# Shaping a nanobody against a phosphopantetheine attachment site

A serine, set between an aspartate and a phenylalanine at the start of a helix, is the landmark of this binding surface. It belongs to our target, a phosphopantetheine attachment site domain from Bacillota. Nothing here has been measured: all structures and outcomes are computed predictions.

Target sequence: MEELLEILNEIDDSIDYENETALIDDQLLDSFAIITLVSELEDAFDISIEASEMMPVNFNSAKAIWAMVQRLQED

Starting nanobody: QVQLQESGGGLVQAGGSLRLSCTTSGFTSGIAVESWFRQAPGEEREFVGAILSVFNIRDYADSVKGRFTISRDNAKNTFYLQMNSLKTEDTAVYYCARLTSSRRLSFETVWGQGTQVTVSS

Co-folded model of the target and the binder:
């Protein structure tokens, strides 16, 4: 979780990720920020994020992103 | 191997419209941003607009907002740049690109070969 917040703040440090619930729905991150986030998550957590995971419910909050990361790390 | 091919360029009068197409071929992997850039003679290549189709997010340079629209046809593996209200300043070679993020906050880019758009007054 702490590493996830570091990644998010490196991408855009103006967003209050602990309280934001509409990162995708309110388009707070642009196309390049999102593709960067996906690549950094895959690298940092040794996961593969497939297109089927690219849903707003998985990306609208730091909590949702973290839950997705933990799920993808499991067998 | 991913390859991109632009089409639809040409000569158009100021105030007119033109639609560019970019067809993607070859194997693609990962999530990518599909984008348009342009380069006028003697200038650096500049960003025009992008689409991240998985979230339906579109980004545009300030100079083209309200005039240009990016869209995608998934069945044809093609994305488009609809250019309206064209100005002579829009004259450039237009390139489509497919960008994937690599580790350490950089982008890996595949470019098309470019298509000339000329706007006459």
């Amino acid at each position: 979780m702490e590493e996830l917040l570091e990644i998010l703040n490196e991408i855009d440090d103006s967003i209050d990720y602990e309280n934001e619930t509409a990162l995708i729905d309110d388009q707070l991150l642009d196309s390049f920020a999102i593709i960067t986030l996906v690549s950094e998550l895959e690298d940092a957590f040794d996961i593969s994020i497939e297109a089927s995971e690219m849903m707003p419910v998985n990306f609208n909050s730091a909590k949702a992103i973290w839950a997705m990361v933990q799920r993808l790390q499991e067998d | 191997q991913v390859q991109l091919q632009e089409s639809g360029g040409g000569l158009v009068q100021a105030g007119g419209s033109l639609r560019l197409s970019c067809t993607t071929s070859g194997f693609t992997s990962g999530i990518a941003v599909e984008s348009w850039f342009r380069q006028a003679p003697g200038e650096e290549r500049e960003f025009v607009g992008a689409i991240l189709s998985v979230f339906n997010i579109r980004d545009y340079a300030d100079s083209v907002k309200g005039r240009f629209t990016i869209s995608r046809d998934n069945a044809k593996n093609t994305f488009y740049l609809q250019m309206n209200s064209l100005k002579t300043e829009d004259t450039a070679v237009y390139y489509c690109a497919r960008l994937t993020s690599s580790r350490r906050l950089s982008f890996e880019t595949v470019w098309g070969q470019g298509t000339q758009v000329t706007v006459s007054s």

Residues are numbered sequentially along each chain, without an antibody numbering scheme. The serine is target S31, and its helix continues through F32, I34 and I35 to S39, E42 and D43. Nearby lies a target loop bearing M54 and M55.

Every replacement is in the binder. Each variant is built on and compared with the current lead, the best design so far, beginning with the starting nanobody.

## The methionine loop and the helix flank

What follows from F to L at position 55, S to N at position 101 and L to G at position 105? In CDR2, F55 rests on target I24, I34, M54, M55, P56 and F59. In CDR3, S101 meets target I35 and S39, and L105 meets target E40.

Result: Predicted affinity rises, and this variant becomes the current lead. L55 keeps all those partners except target F59, N101 adds a hydrogen bond to target E42, and the G105 backbone bonds to target S39. CDR3 may now suit the polar end of the helix better, though no single replacement can be credited.

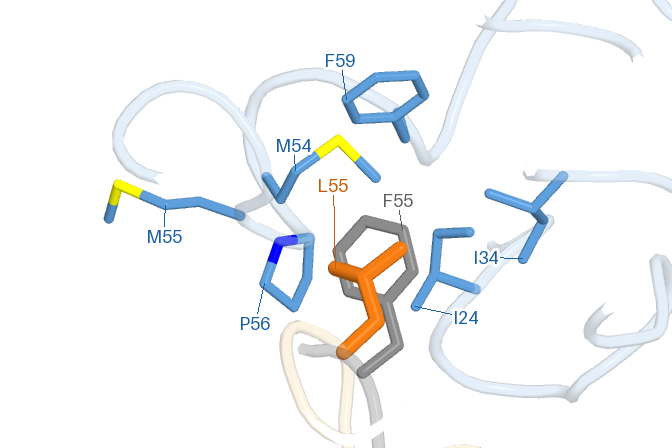
F to L at position 55, with the old side chain gray, the new one orange and target I24, I34, M54, M55, P56 and F59 blue. Throughout, dashed lines are the polar contacts of just the one model drawn; some don't hold up in repeat predictions, and the text doesn't count them.

How does the binder fare with I to V at position 31 and I to Y at position 57? I31, in CDR1, touches target A51 and M54, while I57, in CDR2, touches target I24 and I34.

Result: The variant underperforms in silico. Y57 spreads onto target Q27, L29 and D30 and bonds to the L29 backbone, while V31 loses target A51. Extra contacts do not guarantee a better design.

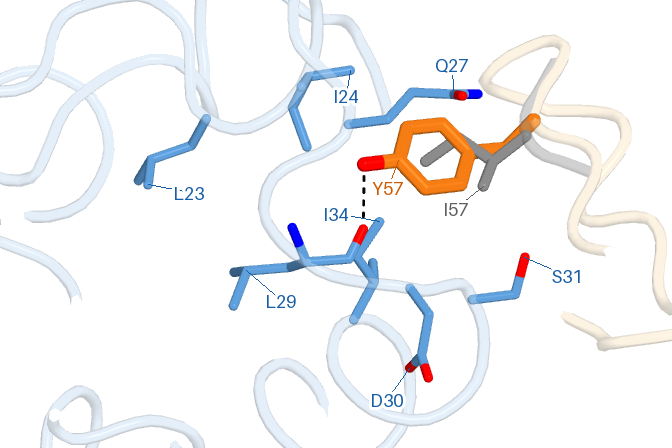
I to Y at position 57, near target I24, Q27, L29, D30 and I34.

What about L to F at position 52 with R to D at position 103? L52, in CDR2, lies against target S31 and I34. R103, in CDR3, forms a salt bridge with target D46 and bonds to the backbone of target I47.

Result: Predicted binding is reduced. F52 reaches target M54 as well, but D103 has no lasting contact. The acidic target may repel an aspartate, or the ring may fit less well than leucine.

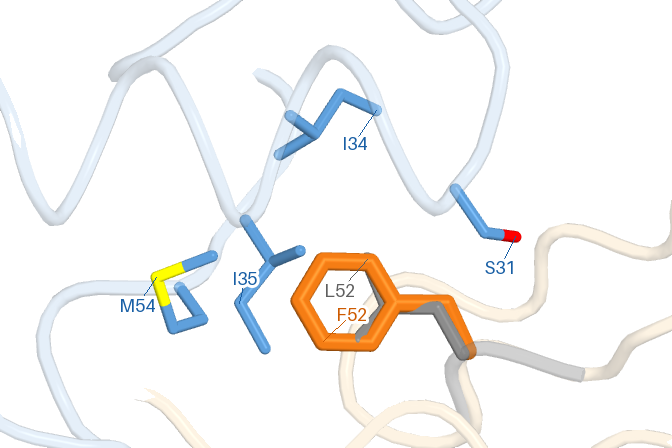
L to F at position 52, beside target S31, I34, I35 and M54.

## Around the target's serine

What is the effect of V to S at position 33, D to G at position 59 and G to S at position 105? V33, in CDR1, covers target S31, F32 and I35. D59, in CDR2, hydrogen-bonds to both the side chain and backbone of target S31, and the G105 backbone bonds to target S39.

Result: Predicted affinity falls. S33 bonds to target S31 but gives up the hydrophobic packing, G59 holds nothing, and S105 only grazes target S39. The new bond probably cannot repay these losses.

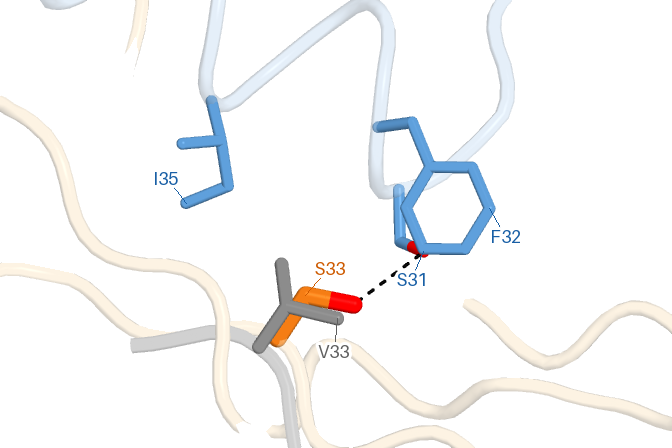
V to S at position 33, with target S31, F32 and I35.

What happens with I to N at position 31 and D to T at position 59? I31 contacts target A51 and M54. D59 grips target S31 but sits close to the like-charged target D30.

Result: The pair is predicted to be damaging. T59 removes the charge conflict and keeps the bond to the target S31 backbone, but loses the one to its hydroxyl. N31 retains only target M54. The lost bond, or a polar group on a nonpolar patch, may outweigh the relief.

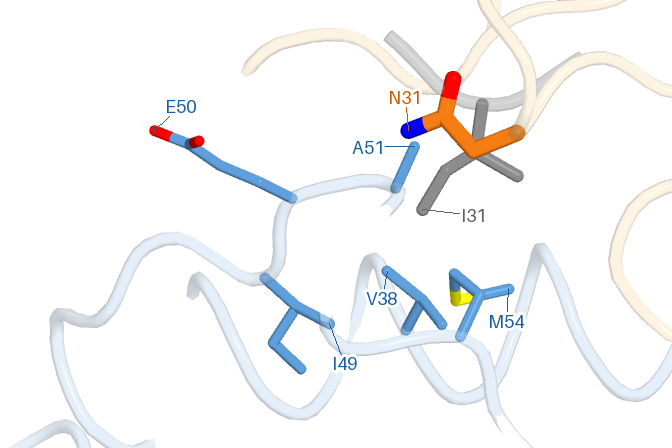
I to N at position 31, near target V38, I49, A51 and M54.

## The rim and the hydrophobic centre

How do S to F at position 29 and R to G at position 103 compare with the current lead? S29, in CDR1, has no steady partner, while R103 engages target D46 and I47.

Result: Predicted binding is essentially unchanged, and neither replacement is kept. Both new residues lack stable target contacts, which suggests that the arginine's links are dispensable in this design.

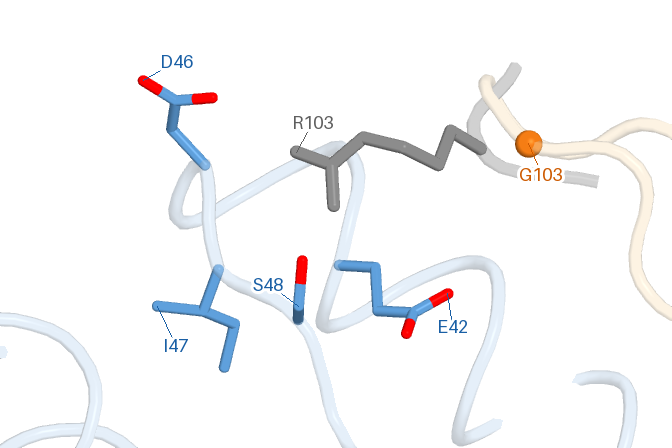
R to G at position 103, with target E42, D46, I47 and S48.

What comes of I to F at position 31, L to R at position 52 and T to L at position 100? I31 meets target A51 and M54, L52 meets target S31 and I34, and T100, in CDR3, brushes target I35.

Result: Predicted affinity falls sharply. The binder cannot be placed reliably, so its contacts are unknown. Forcing a charged arginine against hydrophobic target I34 is one plausible cause.

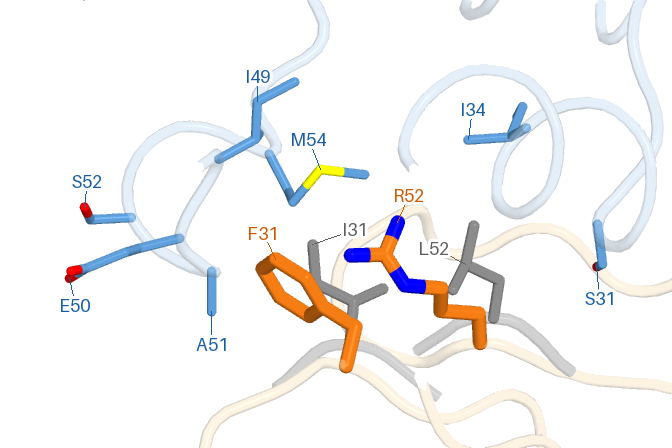
I to F at position 31 and L to R at position 52, laid onto the earlier design's pose near target S31, I34, A51 and M54.

And A to P at position 50, I to V at position 51 and G to H at position 105? In CDR2, A50 sits against target F32 and I51 skims target S31. G105 bonds through its backbone to target S39.

Result: This set is predicted to be severely damaging, and no dependable binding arrangement emerges. Proline might distort the strand facing target F32, or histidine might disturb the CDR3 loop.

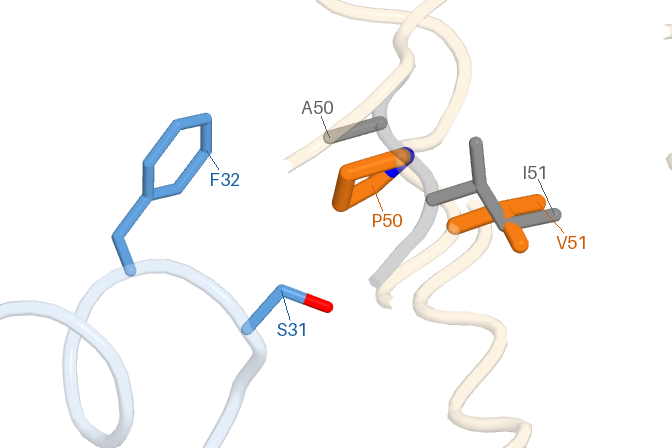
A to P at position 50 and I to V at position 51, beside target S31 and F32.

Where do L to W at position 55, T to M at position 100 and S to T at position 106 take the design? L55 nestles among target I24, I34, M54, M55 and P56. T100 grazes target I35, and the S106 backbone bonds to target S39.

Result: It underperforms the current lead in silico. W55 adds target F59 and a bond to the target M54 backbone, while M100 and T106 behave as before. However, binder I57 loses target I24, and binder F107 loses target I35 and T36. The bulky ring may gain its contacts by shifting the rest of the interface.

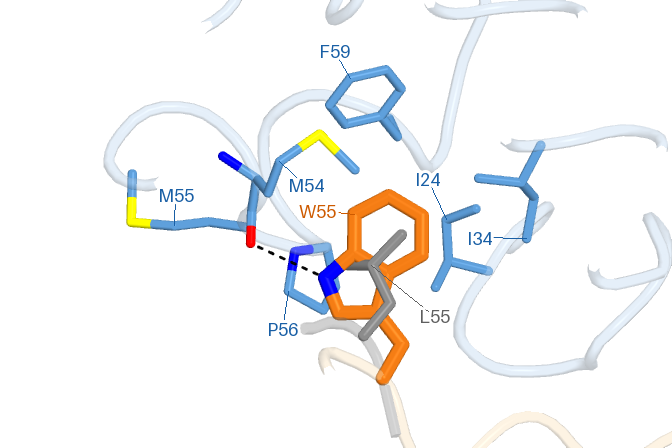
L to W at position 55, among target I24, I34, M54, M55, P56 and F59.

## The patch around target A51 and M54

What would you expect from I to Y at position 31, L to V at position 99 and T to F at position 100? I31 touches target A51 and M54, L99 leans on target F32, and T100 hardly reaches target I35.

Result: The replacements are predicted to be tolerated, and the current lead stays. Y31 keeps both partners, adds target V38 and bonds to the target I49 backbone. V99 still meets target F32, F100 has no steady contact, and binder L55 loses target I34. Position 31 apparently has room for a ring.

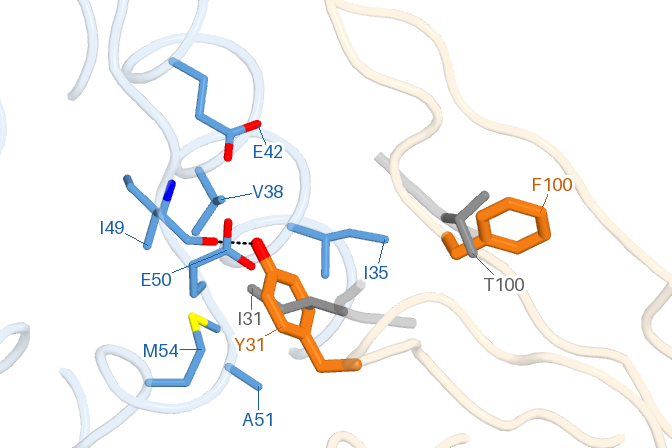
I to Y at position 31 and T to F at position 100, with target I35, V38, I49, A51 and M54.

How about V to L at position 54 with S to N at position 106? V54, in CDR2, touches only target M54, and the S106 backbone bonds to target S39.

Result: The variant outperforms in silico and becomes the current lead. L54 spans target A51 and M54, and the binder's L52 backbone gains a bond to target S31, while N106 merely brushes target S39. Fuller coverage of the nonpolar patch is a likely reason, although the leucine is not tested alone.

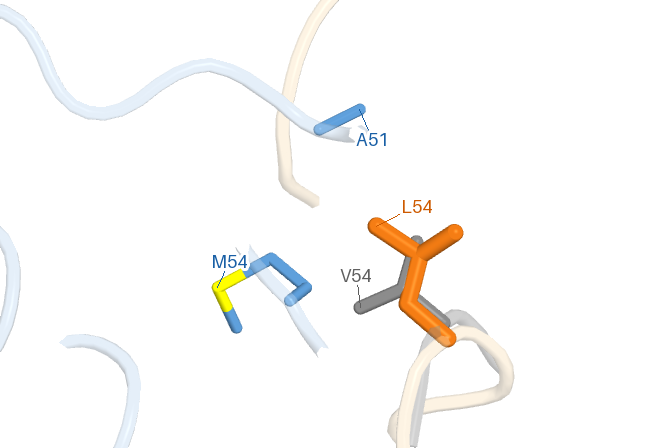
V to L at position 54, beside target A51 and M54.

## Along the central helix

What do A to Y at position 50, N to D at position 101 and G to A at position 105 bring? A50 contacts target F32. N101 lies on target I35 and S39 and bonds to target E42, while the G105 backbone bonds to target S39.

Result: Predicted binding is greatly reduced, with no trustworthy structure for the complex. Each replacement is suspect: tyrosine could crowd target F32, aspartate could repel target E42, and alanine could restrict a backbone that needs glycine.

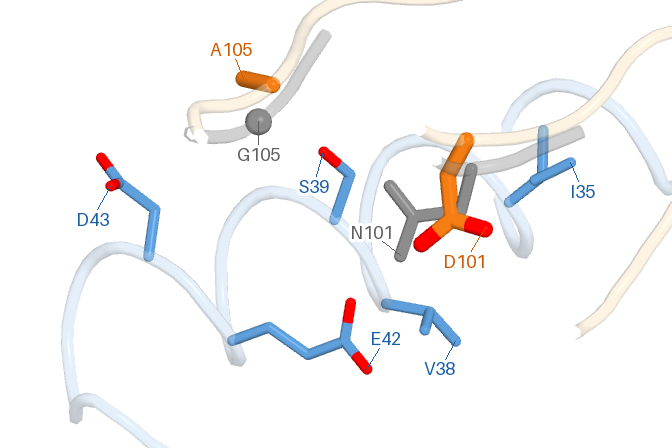
N to D at position 101 and G to A at position 105, along target I35, S39, E42 and D43.

How does the interface respond to I to L at position 31 and V to M at position 33? In the current lead, I31 touches target I49 and M54, and V33 covers target S31, F32 and I35.

Result: Predicted affinity falls steeply. L31 trades target I49 for I35 and V38, and M33 loses target I35. Binder A50 also parts from target F32, and binder L52 loses its bond to target S31. Both replacements are hydrophobic, so shape seems to matter here too.

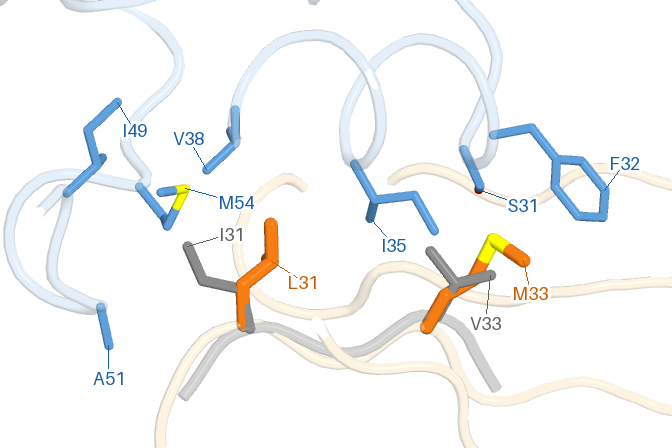
I to L at position 31 and V to M at position 33, with target S31, F32, I35, V38, I49 and M54.

What of I to L at position 57 and S to I at position 102? I57 now rests on target I24 and D30, while S102, in CDR3, skims target S39.

Result: Predicted binding is about the same, so the variant is set aside. L57 switches to target I34, binder L52 picks up target M54, and I102 finds no regular partner. One set of packing contacts appears to substitute for another.

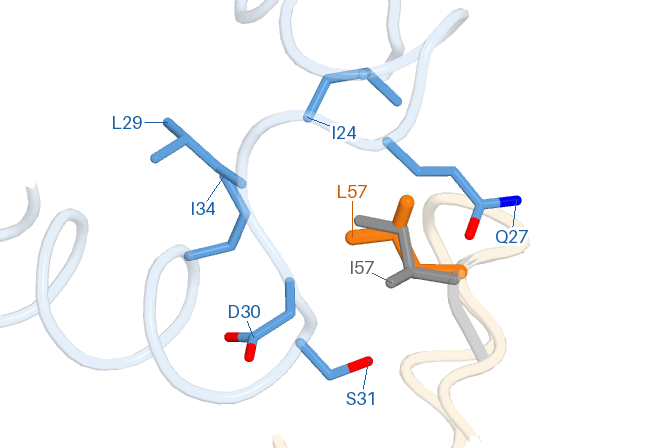
I to L at position 57, near target I24, D30 and I34.

What is the outcome of V to L at position 33, S to Y at position 102 and R to Y at position 104? V33 sits on target S31, F32 and I35. S102 and R104 lightly touch target S39 and D43, respectively.

Result: The set is predicted to be tolerated but is not carried forward. L33 keeps the valine's partners, which may be why it is accepted. Y102 meets target T36 and makes a backbone bond to target S39, while Y104 stays unengaged. Binder A50 and L52 lose target F32 and S31, respectively, perhaps cancelling the gains.

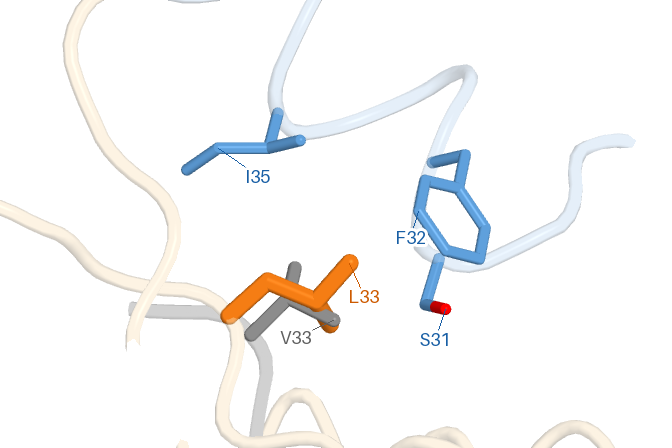
V to L at position 33, against target S31, F32 and I35.

## The edges near target Q27 and the acidic residues

How do N to H at position 56 and R to M at position 104 play out? N56, in CDR2, only just reaches target Q27, and R104 grazes target D43.

Result: Predicted affinity holds roughly level, and the current lead is retained. H56 remains marginal. The M104 backbone bonds to target E40 and binder R103 pairs with target D43, but binder N101 and G105 lose their hydrogen bonds. The exchange seems to be an even one.

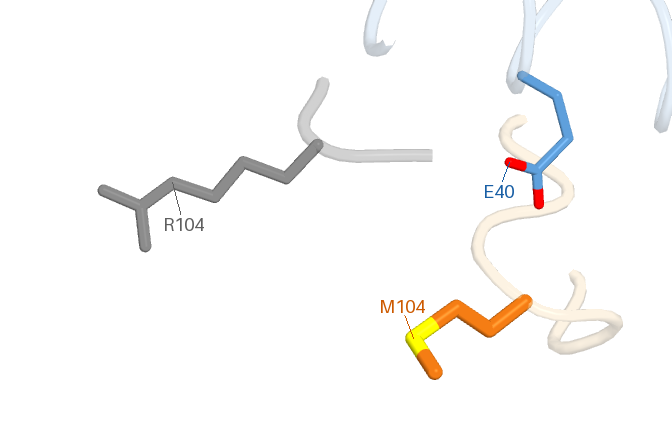
R to M at position 104 beside target E40, with the old binder laid onto the new pose.

What follows from N to G at position 56, R to T at position 58 and S to L at position 102? N56 and R58 both brush target Q27, and S102 brushes target S39.

Result: The combination is predicted to be advantageous and becomes the current lead. The replaced residues' contacts do not explain this: G56 and T58 stay marginal, and L102 has no steady partner. Binder R103, however, gains a salt bridge with target E42 and a bond to the target I49 backbone, so the benefit may come indirectly through loop shape.

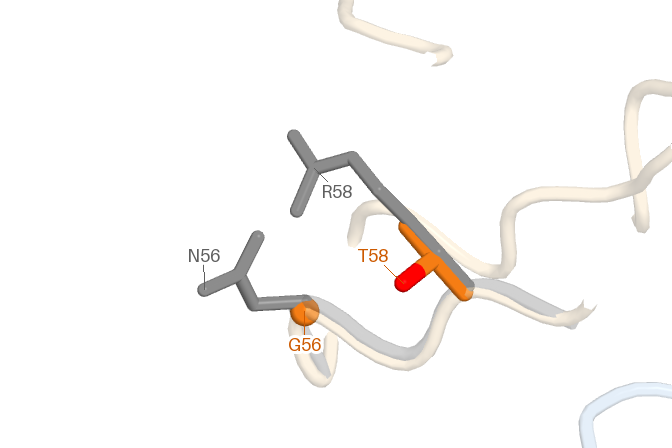
N to G at position 56 and R to T at position 58, with no target residue close enough to be drawn.

What happens with I to E at position 31, G to N at position 56 and R to Q at position 103? I31 lies on target I49 and M54, and G56 skims target Q27. R103 now forms salt bridges with target E42 and E50 and hydrogen bonds with target S48 and I49.

Result: The variant underperforms by a wide margin in silico. E31 keeps only target M54, N56 has no lasting contact, and Q103 scarcely reaches target E42. Removing a positive charge while adding a negative one probably suits this acidic surface poorly.

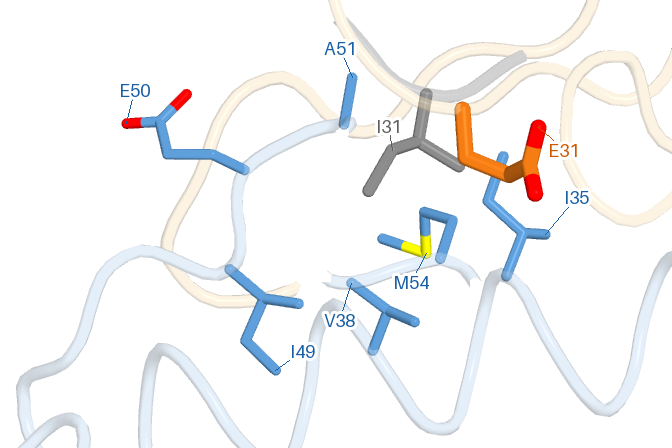
I to E at position 31, near target I49, E50, A51 and M54.

How does the design fare with A to I at position 32, I to V at position 57 and G to Y at position 105? A32, in CDR1, grazes target I35. I57 touches target I24, Q27 and D30 and makes a backbone bond to target S31, while G105 now only skims target S39 and D43.

Result: Predicted binding is strongly reduced. I32 has no stable contact, and V57 exchanges target I24 and Q27 for I34. Y105 meets target E40 and D43 and bonds through its backbone to target S39. The contacts alone do not explain so large a drop, and strain within the binder's loops may contribute.

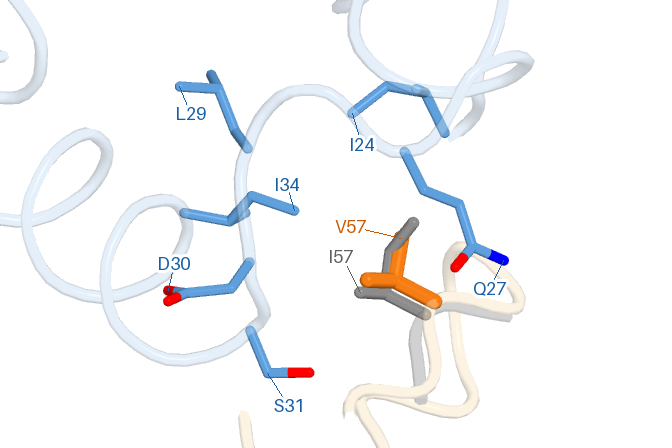
I to V at position 57, with target I24, Q27, D30, S31 and I34.

## The whole interface

The best design overall carries L54, L55, G56 and T58 in CDR2, and N101, L102, G105 and N106 in CDR3. It far outperforms the starting nanobody in silico, although its interface is predicted with only moderate confidence.

Final sequence: QVQLQESGGGLVQAGGSLRLSCTTSGFTSGIAVESWFRQAPGEEREFVGAILSLLGITDYADSVKGRFTISRDNAKNTFYLQMNSLKTEDTAVYYCARLTNLRRGNFETVWGQGTQVTVSS

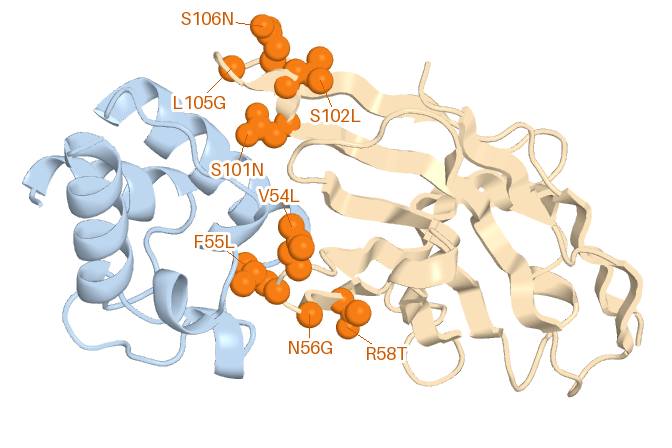
The final complex, with the target pale blue, the binder pale orange and side chains that differ from the start as orange spheres.

What does this target want from a binder? Because replacements come in groups, the preferences at single positions are inferences. The predictions favor a compact hydrophobic centre, with binder V33, A50, L52, L99, F107 and framework F47 covering the helix around target F32, I34 and I35. Beside it, they favor leucines at binder positions 54 and 55 and isoleucine at 31 around target M54, with isoleucine at 57 near target I24. Tyrosine at 31 and leucine at 33 or 57 appear acceptable.

For polar contacts, the predictions favor binder D59 bonding to target S31, binder N101 bonding to target E42 and, in the final arrangement, binder R103 pairing with target E42 and E50. Glycine is favored at binder position 105, where every variant that restores a side chain underperforms.

They argue against proline or bulk at binder position 50, a ring or a charge at 52, large aromatics at 55 and 57, serine or methionine at 33, and new acidic residues at 31, 101 or 103. Added contacts tend not to help when they unsettle the packing already in place.